Researcher: The binder covers a surface of deoxyribose-phosphate aldolase from Desulfuromonadales made up of the N-terminal segment, several loops, and parts of nearby strands and helices.

The target is: MTSPAPFIDHTLLQAVATTADIHRLCEEAVEYGFAAVCIPPVYVTQAADLLYGSGVAVATVVGFPLGYQPPAQKAAEAAAAVSAGAGEIDMVIHLGAVREGRFDAVTEEIRQVVRAARGAVVKVIIECCYLGDDQKRTLVDCVVAGGAAYVKTSTGFGSGGATLDDVRLLVTAAAGRIQVKAAGGIRDWSACQPLLAAGATRIGTSAGIAIVAGWQASLGGCQ

The starting 94-residue minibinder is: MSRELARLANRAGRTLNELERSRQRSREYPDPEADRIYDRALRAFQRYMEFLFSPEAETPEGQRRVARLAREFLRLARRYIRRARRVRREAARR

In silico complex, binder last:
Amino acid sequence: MTSPAPFIDHTLLQAVATTADIHRLCEEAVEYGFAAVCIPPVYVTQAADLLYGSGVAVATVVGFPLGYQPPAQKAAEAAAAVSAGAGEIDMVIHLGAVREGRFDAVTEEIRQVVRAARGAVVKVIIECCYLGDDQKRTLVDCVVAGGAAYVKTSTGFGSGGATLDDVRLLVTAAAGRIQVKAAGGIRDWSACQPLLAAGATRIGTSAGIAIVAGWQASLGGCQ
Amino acid sequence: MSRELARLANRAGRTLNELERSRQRSREYPDPEADRIYDRALRAFQRYMEFLFSPEAETPEGQRRVARLAREFLRLARRYIRRARRVRREAARR
């Protein structure tokens, strides 16, 4: 049974996060072989310096967590983050536009962020907890049309996090065109494993070490 | 043997990240052949992930299949990365 570590974005986005917390997070990500750290934009340069040459990516957030910044502001956030050393960008869509059915506007803001991110990987947070299933399916198409690499379930700050049903829906709708990141409320291996099995290829979590520990324990139980 | 599978999983994860970075850098240089290779690589990775977490993957035959699926993904991802880089280089000379 394969370790989840290569699929984890080791996340610290609490408002009170300090430079010491980021240093520890980056050390943990290298030790465990996590895919990325996901951190506040103000700490991108620090993380990029700490992780240089390690193989661990630096991810940060744009329009986060509420998504209601203007598209030009989100594009500027993405450009600044990439200039500071981010290789991956997790952006939040304008949920109000979704409620009004303005999906072309959502596609265009994604396109602007992708353009501003140049070569960085863009993951688009749709905040599934506020959406109906048809909206989720339509938003997958928006993410594809906008040129992003991932649709991501949740900010972790909304009223709900990742669910197995949502991951299954998004993977089916993606139909191999983009990848799926699950995030929000994933605190142990028993929560993480079904999401990976359903086809999520990145897991956003602050509990990466606990997840790996639970996976290790499950190896001993396979006798 | 589980060390070999762990190394392959780590390599597959890192290569997926490079695949996605290469795709993002190539957005301004459309190439239908590169797009076909990318789609095949992504589907190969999805098959790898789906099988990896299935009960069948824990058998000796299953572990060999896990390794084959990872290697197929790696082959396709590297092919895309090389093709995409060539297309970008050719565009830069113009």

Modeller: Every structure and every verdict on binding here is computed from a model of the interface, with nothing measured.

Researcher: Each replacement goes into the best design so far. What does Q46R, in helix 2, do?

Modeller: Predicted affinity is about the same, so the starting design stays. Glutamine brushes the target's Gly176 and Ile178, and arginine only brushes its Ala175 and Gly176. The added charge appears to find no partner.

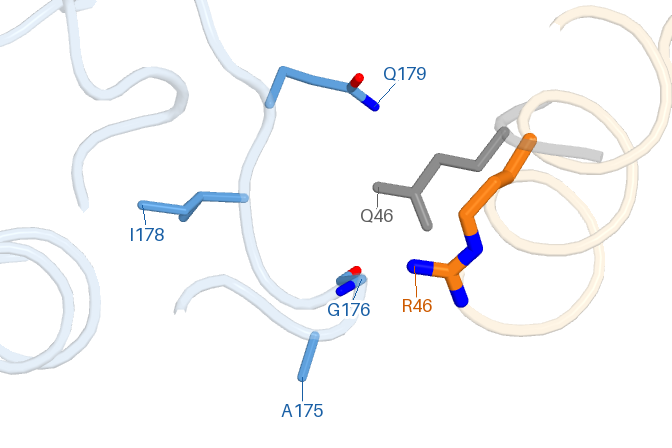
Q46R, with the old side chain gray, the new one orange, and target Ala175, Gly176, Ile178 and Gln179 blue. In every panel, a dashed line is a polar contact in that particular model; only those that persist from model to model count as bonds in the text.

Researcher: And N17V, in helix 1?

Modeller: This design has lower predicted affinity. Asparagine hydrogen-bonds to the target's Arg202, while valine just grazes that residue and target Glu88. Valine's side chain cannot form hydrogen bonds, which probably suits this polar spot poorly.

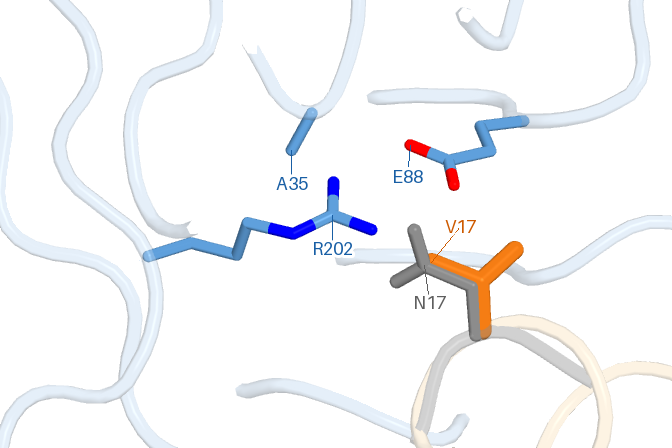
N17V beside target Ala35, Glu88 and Arg202.

Researcher: What about F53N, in helix 2?

Modeller: Predicted affinity is lower. The phenylalanine ring lies against the target's Trp189, Leu196 and Ala197, a hydrophobic patch. Asparagine's placement is uncertain, but a small polar group is unlikely to cover that patch as well.

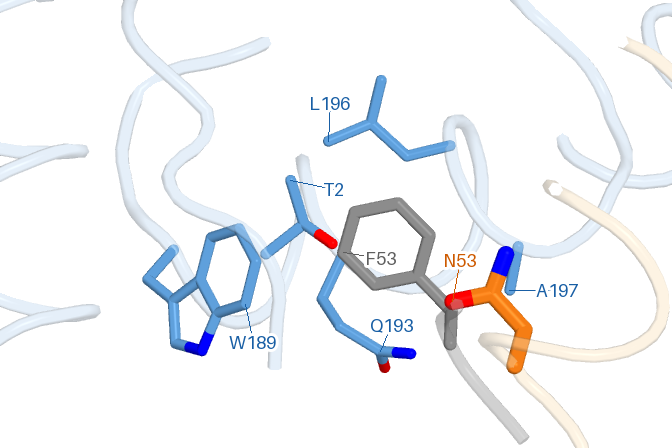
F53N with target Trp189, Gln193, Leu196 and Ala197.

Researcher: How does R23V, in helix 1, fare?

Modeller: It lowers predicted affinity. Arginine reaches the backbone of the target's Arg177 with a hydrogen bond, whereas the short, nonpolar valine makes no lasting contact. Losing that bond is the likely cost.

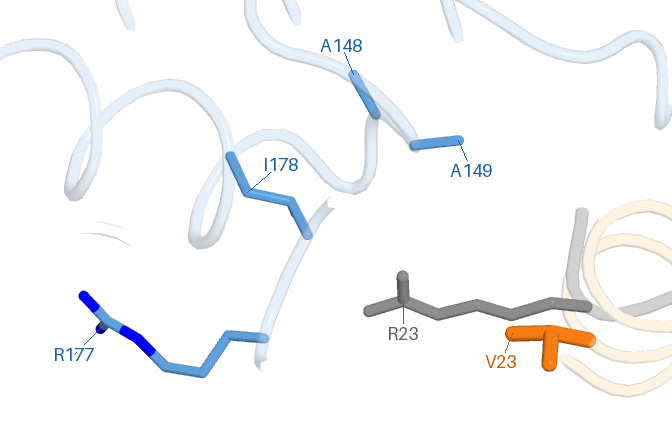
R23V near target Ala149, Arg177 and Ile178.

Researcher: What happens with E50A, in helix 2?

Modeller: Predicted affinity is much higher, and this becomes the best design so far. Glutamate skims the target's Ala197, and alanine skims its Leu196 and Ala197, so little changes directly. Nearby, binder Gln46 gains a hydrogen bond to the backbone of target Ile178, binder Met49 shifts from target Leu196 to Thr201, and binder Leu52 settles against target Phe7. Removing a charge beside a hydrophobic patch may let the helix seat better.

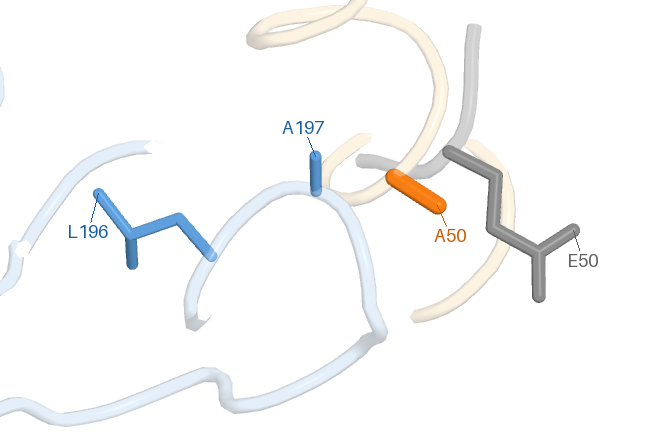
E50A next to target Leu196 and Ala197.

Researcher: With Ala50 carried forward, what does M1Y do at the binder's N-terminus?

Modeller: It leaves predicted affinity essentially unchanged and is not kept. Methionine rests on the target's own Met1, and tyrosine holds no steady contact, so that interaction seems dispensable.

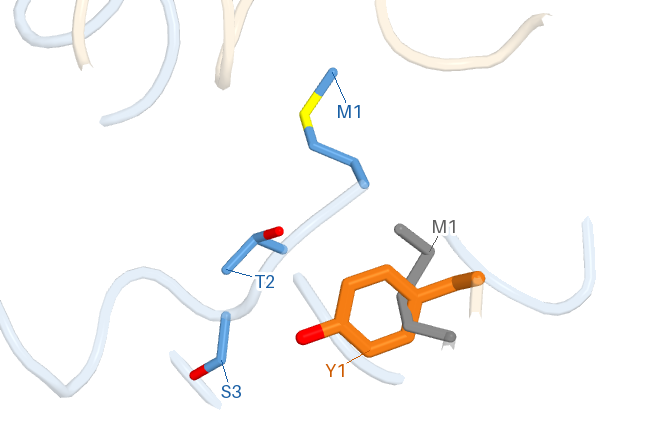
M1Y with target Met1, Thr2 and Ser3.

Researcher: And R21L, in helix 1?

Modeller: Predicted affinity is much lower. Arginine lightly touches the target's Gly119 and Val121, while leucine sits more closely against its Ala120 and Val121. These contacts do not explain the drop.

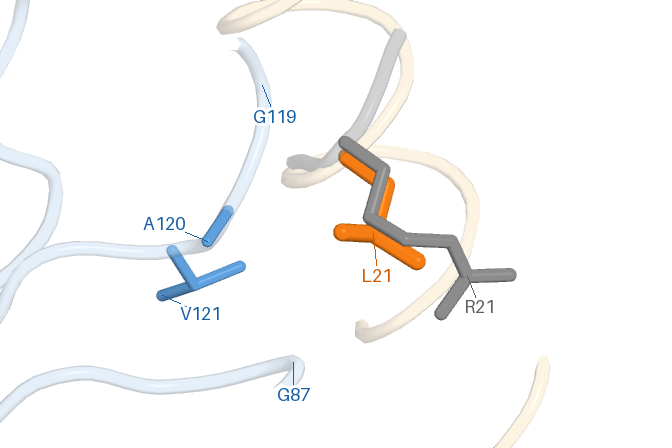
R21L beside target Gly119, Ala120 and Val121.

Researcher: What comes of L42A, in helix 2?

Modeller: Lower predicted affinity. Leucine lies against the target's Ile178 and Gln179, whereas alanine meets its Gly176 instead. Despite some gains elsewhere, binder Glu20 and Gln46 lose their hydrogen bonds to target Gln179 and Ile178, respectively. Leucine's bulk may support that arrangement.

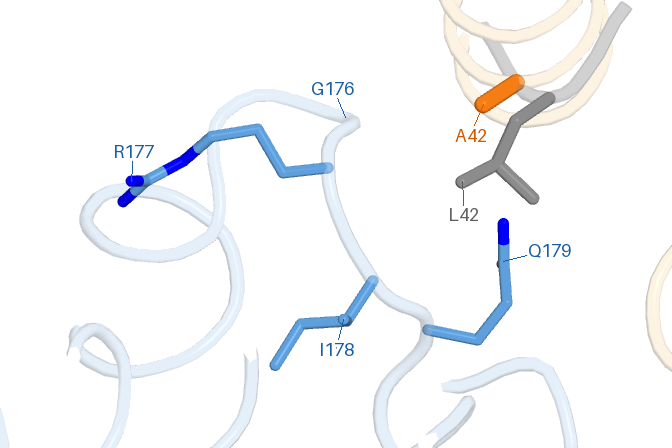
L42A with target Gly176, Ile178 and Gln179.

Researcher: How about A9D, in helix 1?

Modeller: The design is predicted to have much lower affinity. Alanine grazes the target's Thr2, Pro6 and Phe7. Aspartate presses against that threonine and hydrogen-bonds to it, but the contacts gained with E50A disappear. A larger, charged group here may unsettle the binder's seating.

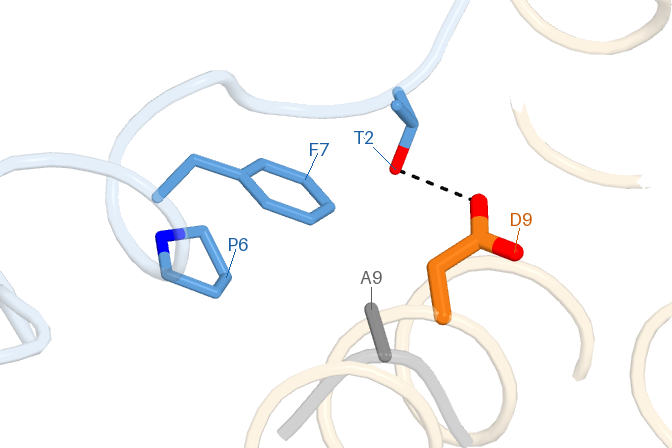
A9D near target Thr2, Pro6 and Phe7.

Researcher: What does L52A, in helix 2, give?

Modeller: Higher predicted affinity, making this the best design so far. Leucine contacts the target's Thr2 and Phe7, and alanine keeps only the threonine. Binder Ala9 now nestles against target Phe7, and binder Phe53 trades target Met1 for Thr2, although binder Gln24 loses a hydrogen bond. The smaller side chain plausibly makes room around the target's N-terminal segment.

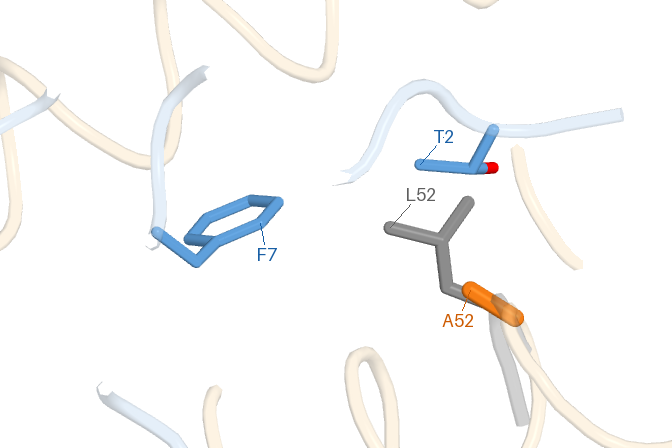
L52A beside target Thr2 and Phe7.

Researcher: With Ala50 and Ala52 both in the binder, what about E20A, in helix 1?

Modeller: Predicted affinity comes out much lower. Glutamate hydrogen-bonds to the target's Gln179, while alanine only brushes it and target Val121, Ala149 and Tyr150. Binder Gln24 and Arg25 gain contacts, but packing is lost at target Phe7 and Gly176, suggesting that the bond helps position both helices.

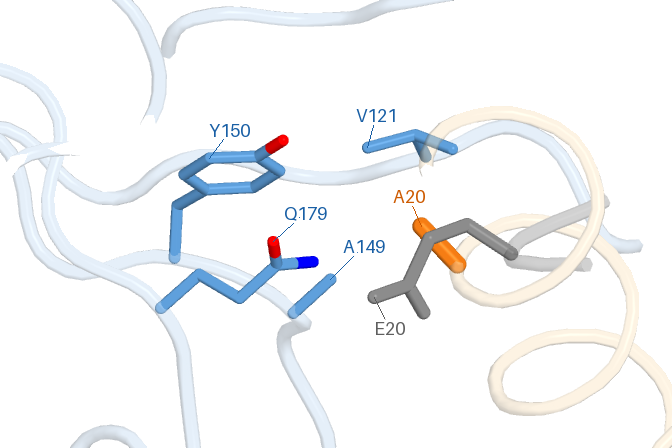
E20A with target Val121, Ala149, Tyr150 and Gln179.

Researcher: And N17R, in the same helix?

Modeller: Predicted affinity holds level, so asparagine stays. Arginine gives up the hydrogen bond to target Arg202 but bonds to the backbone of target Pro6, Ala35 and Gly55. Taken with the valine design, this suggests that the position needs hydrogen bonding, though the partner can vary.

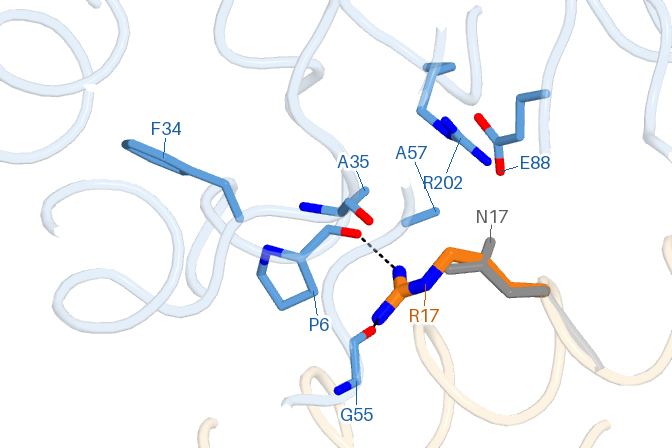
N17R among target Pro6, Ala35, Gly55 and Arg202.

Researcher: What does A57S do, in a binder loop?

Modeller: It makes no clear difference to predicted affinity and is not carried forward. Alanine has no stable contact, and serine only skims the target's Met1, as might be expected at the rim of the interface.

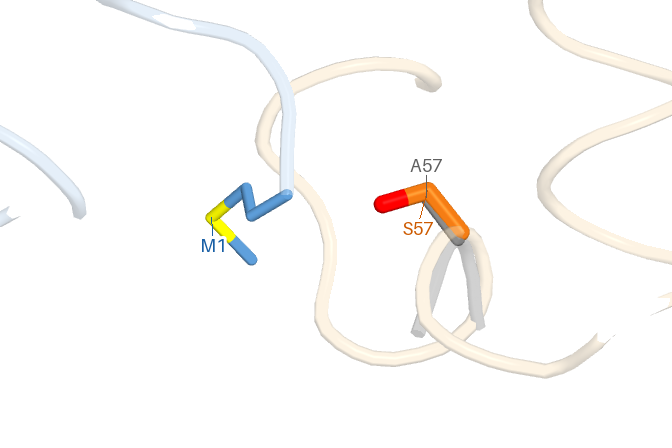
A57S near target Met1.

Researcher: How does F45H, in helix 2, turn out?

Modeller: Predicted affinity is lower. Phenylalanine spans the target's Phe7 and Thr201, while histidine keeps only the threonine contact. The smaller, more polar ring is probably a poorer partner for the target's aromatic side chain.

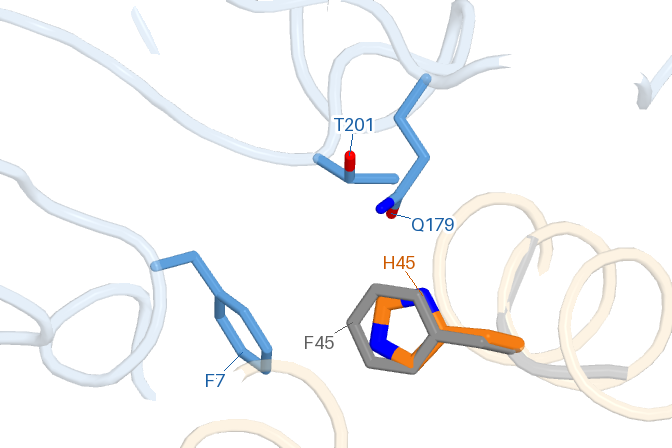
F45H with target Phe7, Gln179 and Thr201.

Researcher: What about A9S, in helix 1?

Modeller: This replacement leaves predicted affinity much as it is, and alanine stays. Serine rests against the target's Phe7 just as alanine does, so there seems to be room for a hydroxyl.

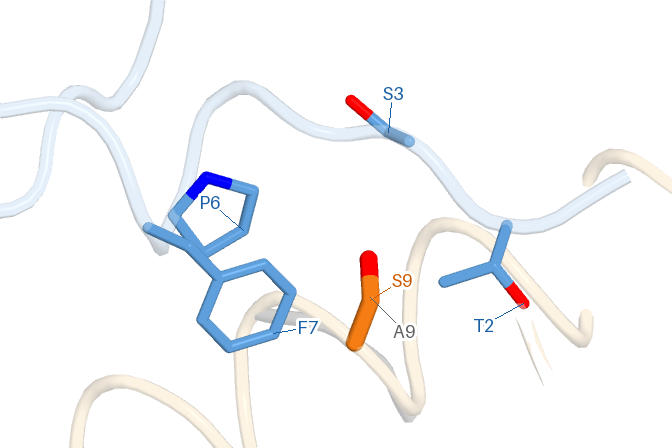
A9S beside target Thr2, Ser3, Pro6 and Phe7.

Researcher: And L42G, in helix 2?

Modeller: It gives lower predicted affinity. Leucine's packing against target Gln179 gives way to faint contact with that residue and target Gly176. As with alanine here, binder Glu20 loses its hydrogen bond to target Gln179, again suggesting that bulk matters. Glycine may also loosen the helix.

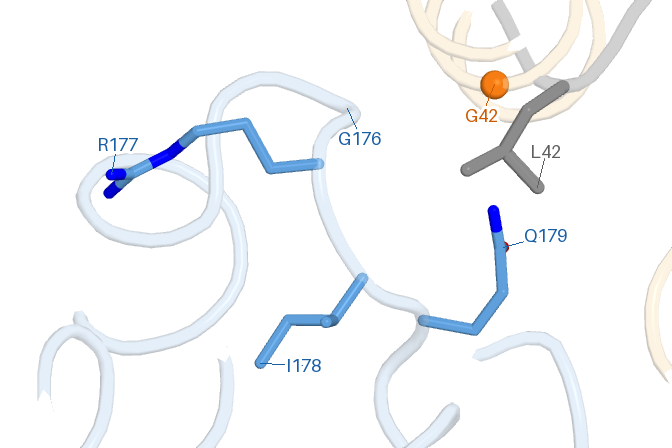
L42G near target Gly176, Ile178 and Gln179.

Researcher: What follows from R27L, in helix 1?

Modeller: Predicted affinity is similar, so arginine remains. It leans on the target's Val114 and hydrogen-bonds to the backbone of target Gly147, whereas leucine only grazes both. Binder Gln24 picks up a bond to that same glycine, which may compensate.

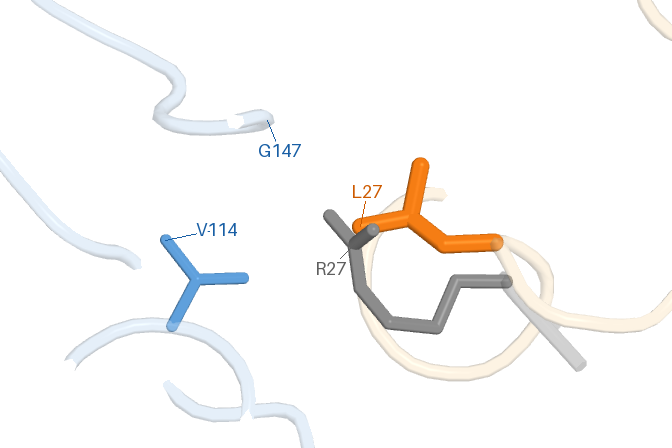
R27L with target Val114 and Gly147.

Researcher: How about A9V, in helix 1?

Modeller: Predicted affinity is far lower. Alanine sits against the target's Phe7, but valine meets its Thr2 instead, and binder Gln46 loses its bond to the backbone of target Ile178. Since serine is tolerated while aspartate and valine are not, size is the likely constraint.

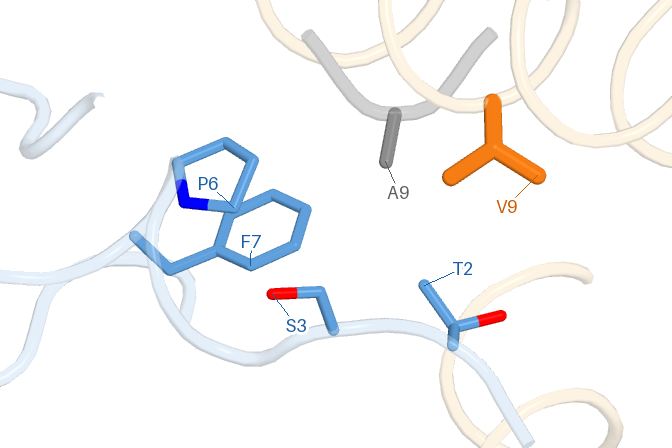
A9V beside target Thr2, Ser3, Pro6 and Phe7.

Researcher: Which design is best overall?

Modeller: The one carrying E50A and L52A. Its interface is modelled with confidence, and its predicted affinity is much higher than the starting design's.

Its sequence is: MSRELARLANRAGRTLNELERSRQRSREYPDPEADRIYDRALRAFQRYMAFAFSPEAETPEGQRRVARLAREFLRLARRYIRRARRVRREAARR

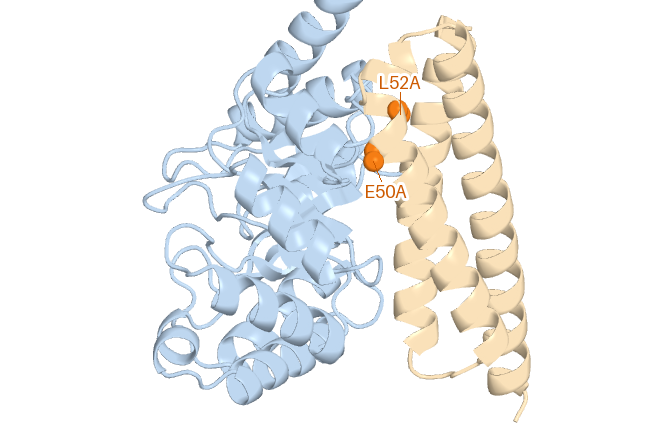
The final complex, with the target pale blue, the binder pale orange, and the E50A and L52A side chains as orange spheres.

Researcher: So what does this target want from a binder?

Modeller: The predictions favor large nonpolar side chains along the binder's helix 2: Phe53 over the target's Trp189, Leu196 and Ala197, Phe45 across its Phe7 and Thr201, and Leu42 against its Gln179. On helix 1 they favor hydrogen bonding, especially from binder Glu20 to target Gln179, with asparagine or arginine at position 17. They also prefer binder Arg21 to leucine and Arg23 to valine, although neither arginine makes a firm contact in the final model.

Beside these anchors, the predictions favor small binder residues: alanine at 50 and 52, and alanine or serine at 9, facing the target's Phe7. They argue against crowding position 9, keeping glutamate at 50, shrinking the nonpolar anchors or making them polar, and giving up the hydrogen bonds at 17 and 20.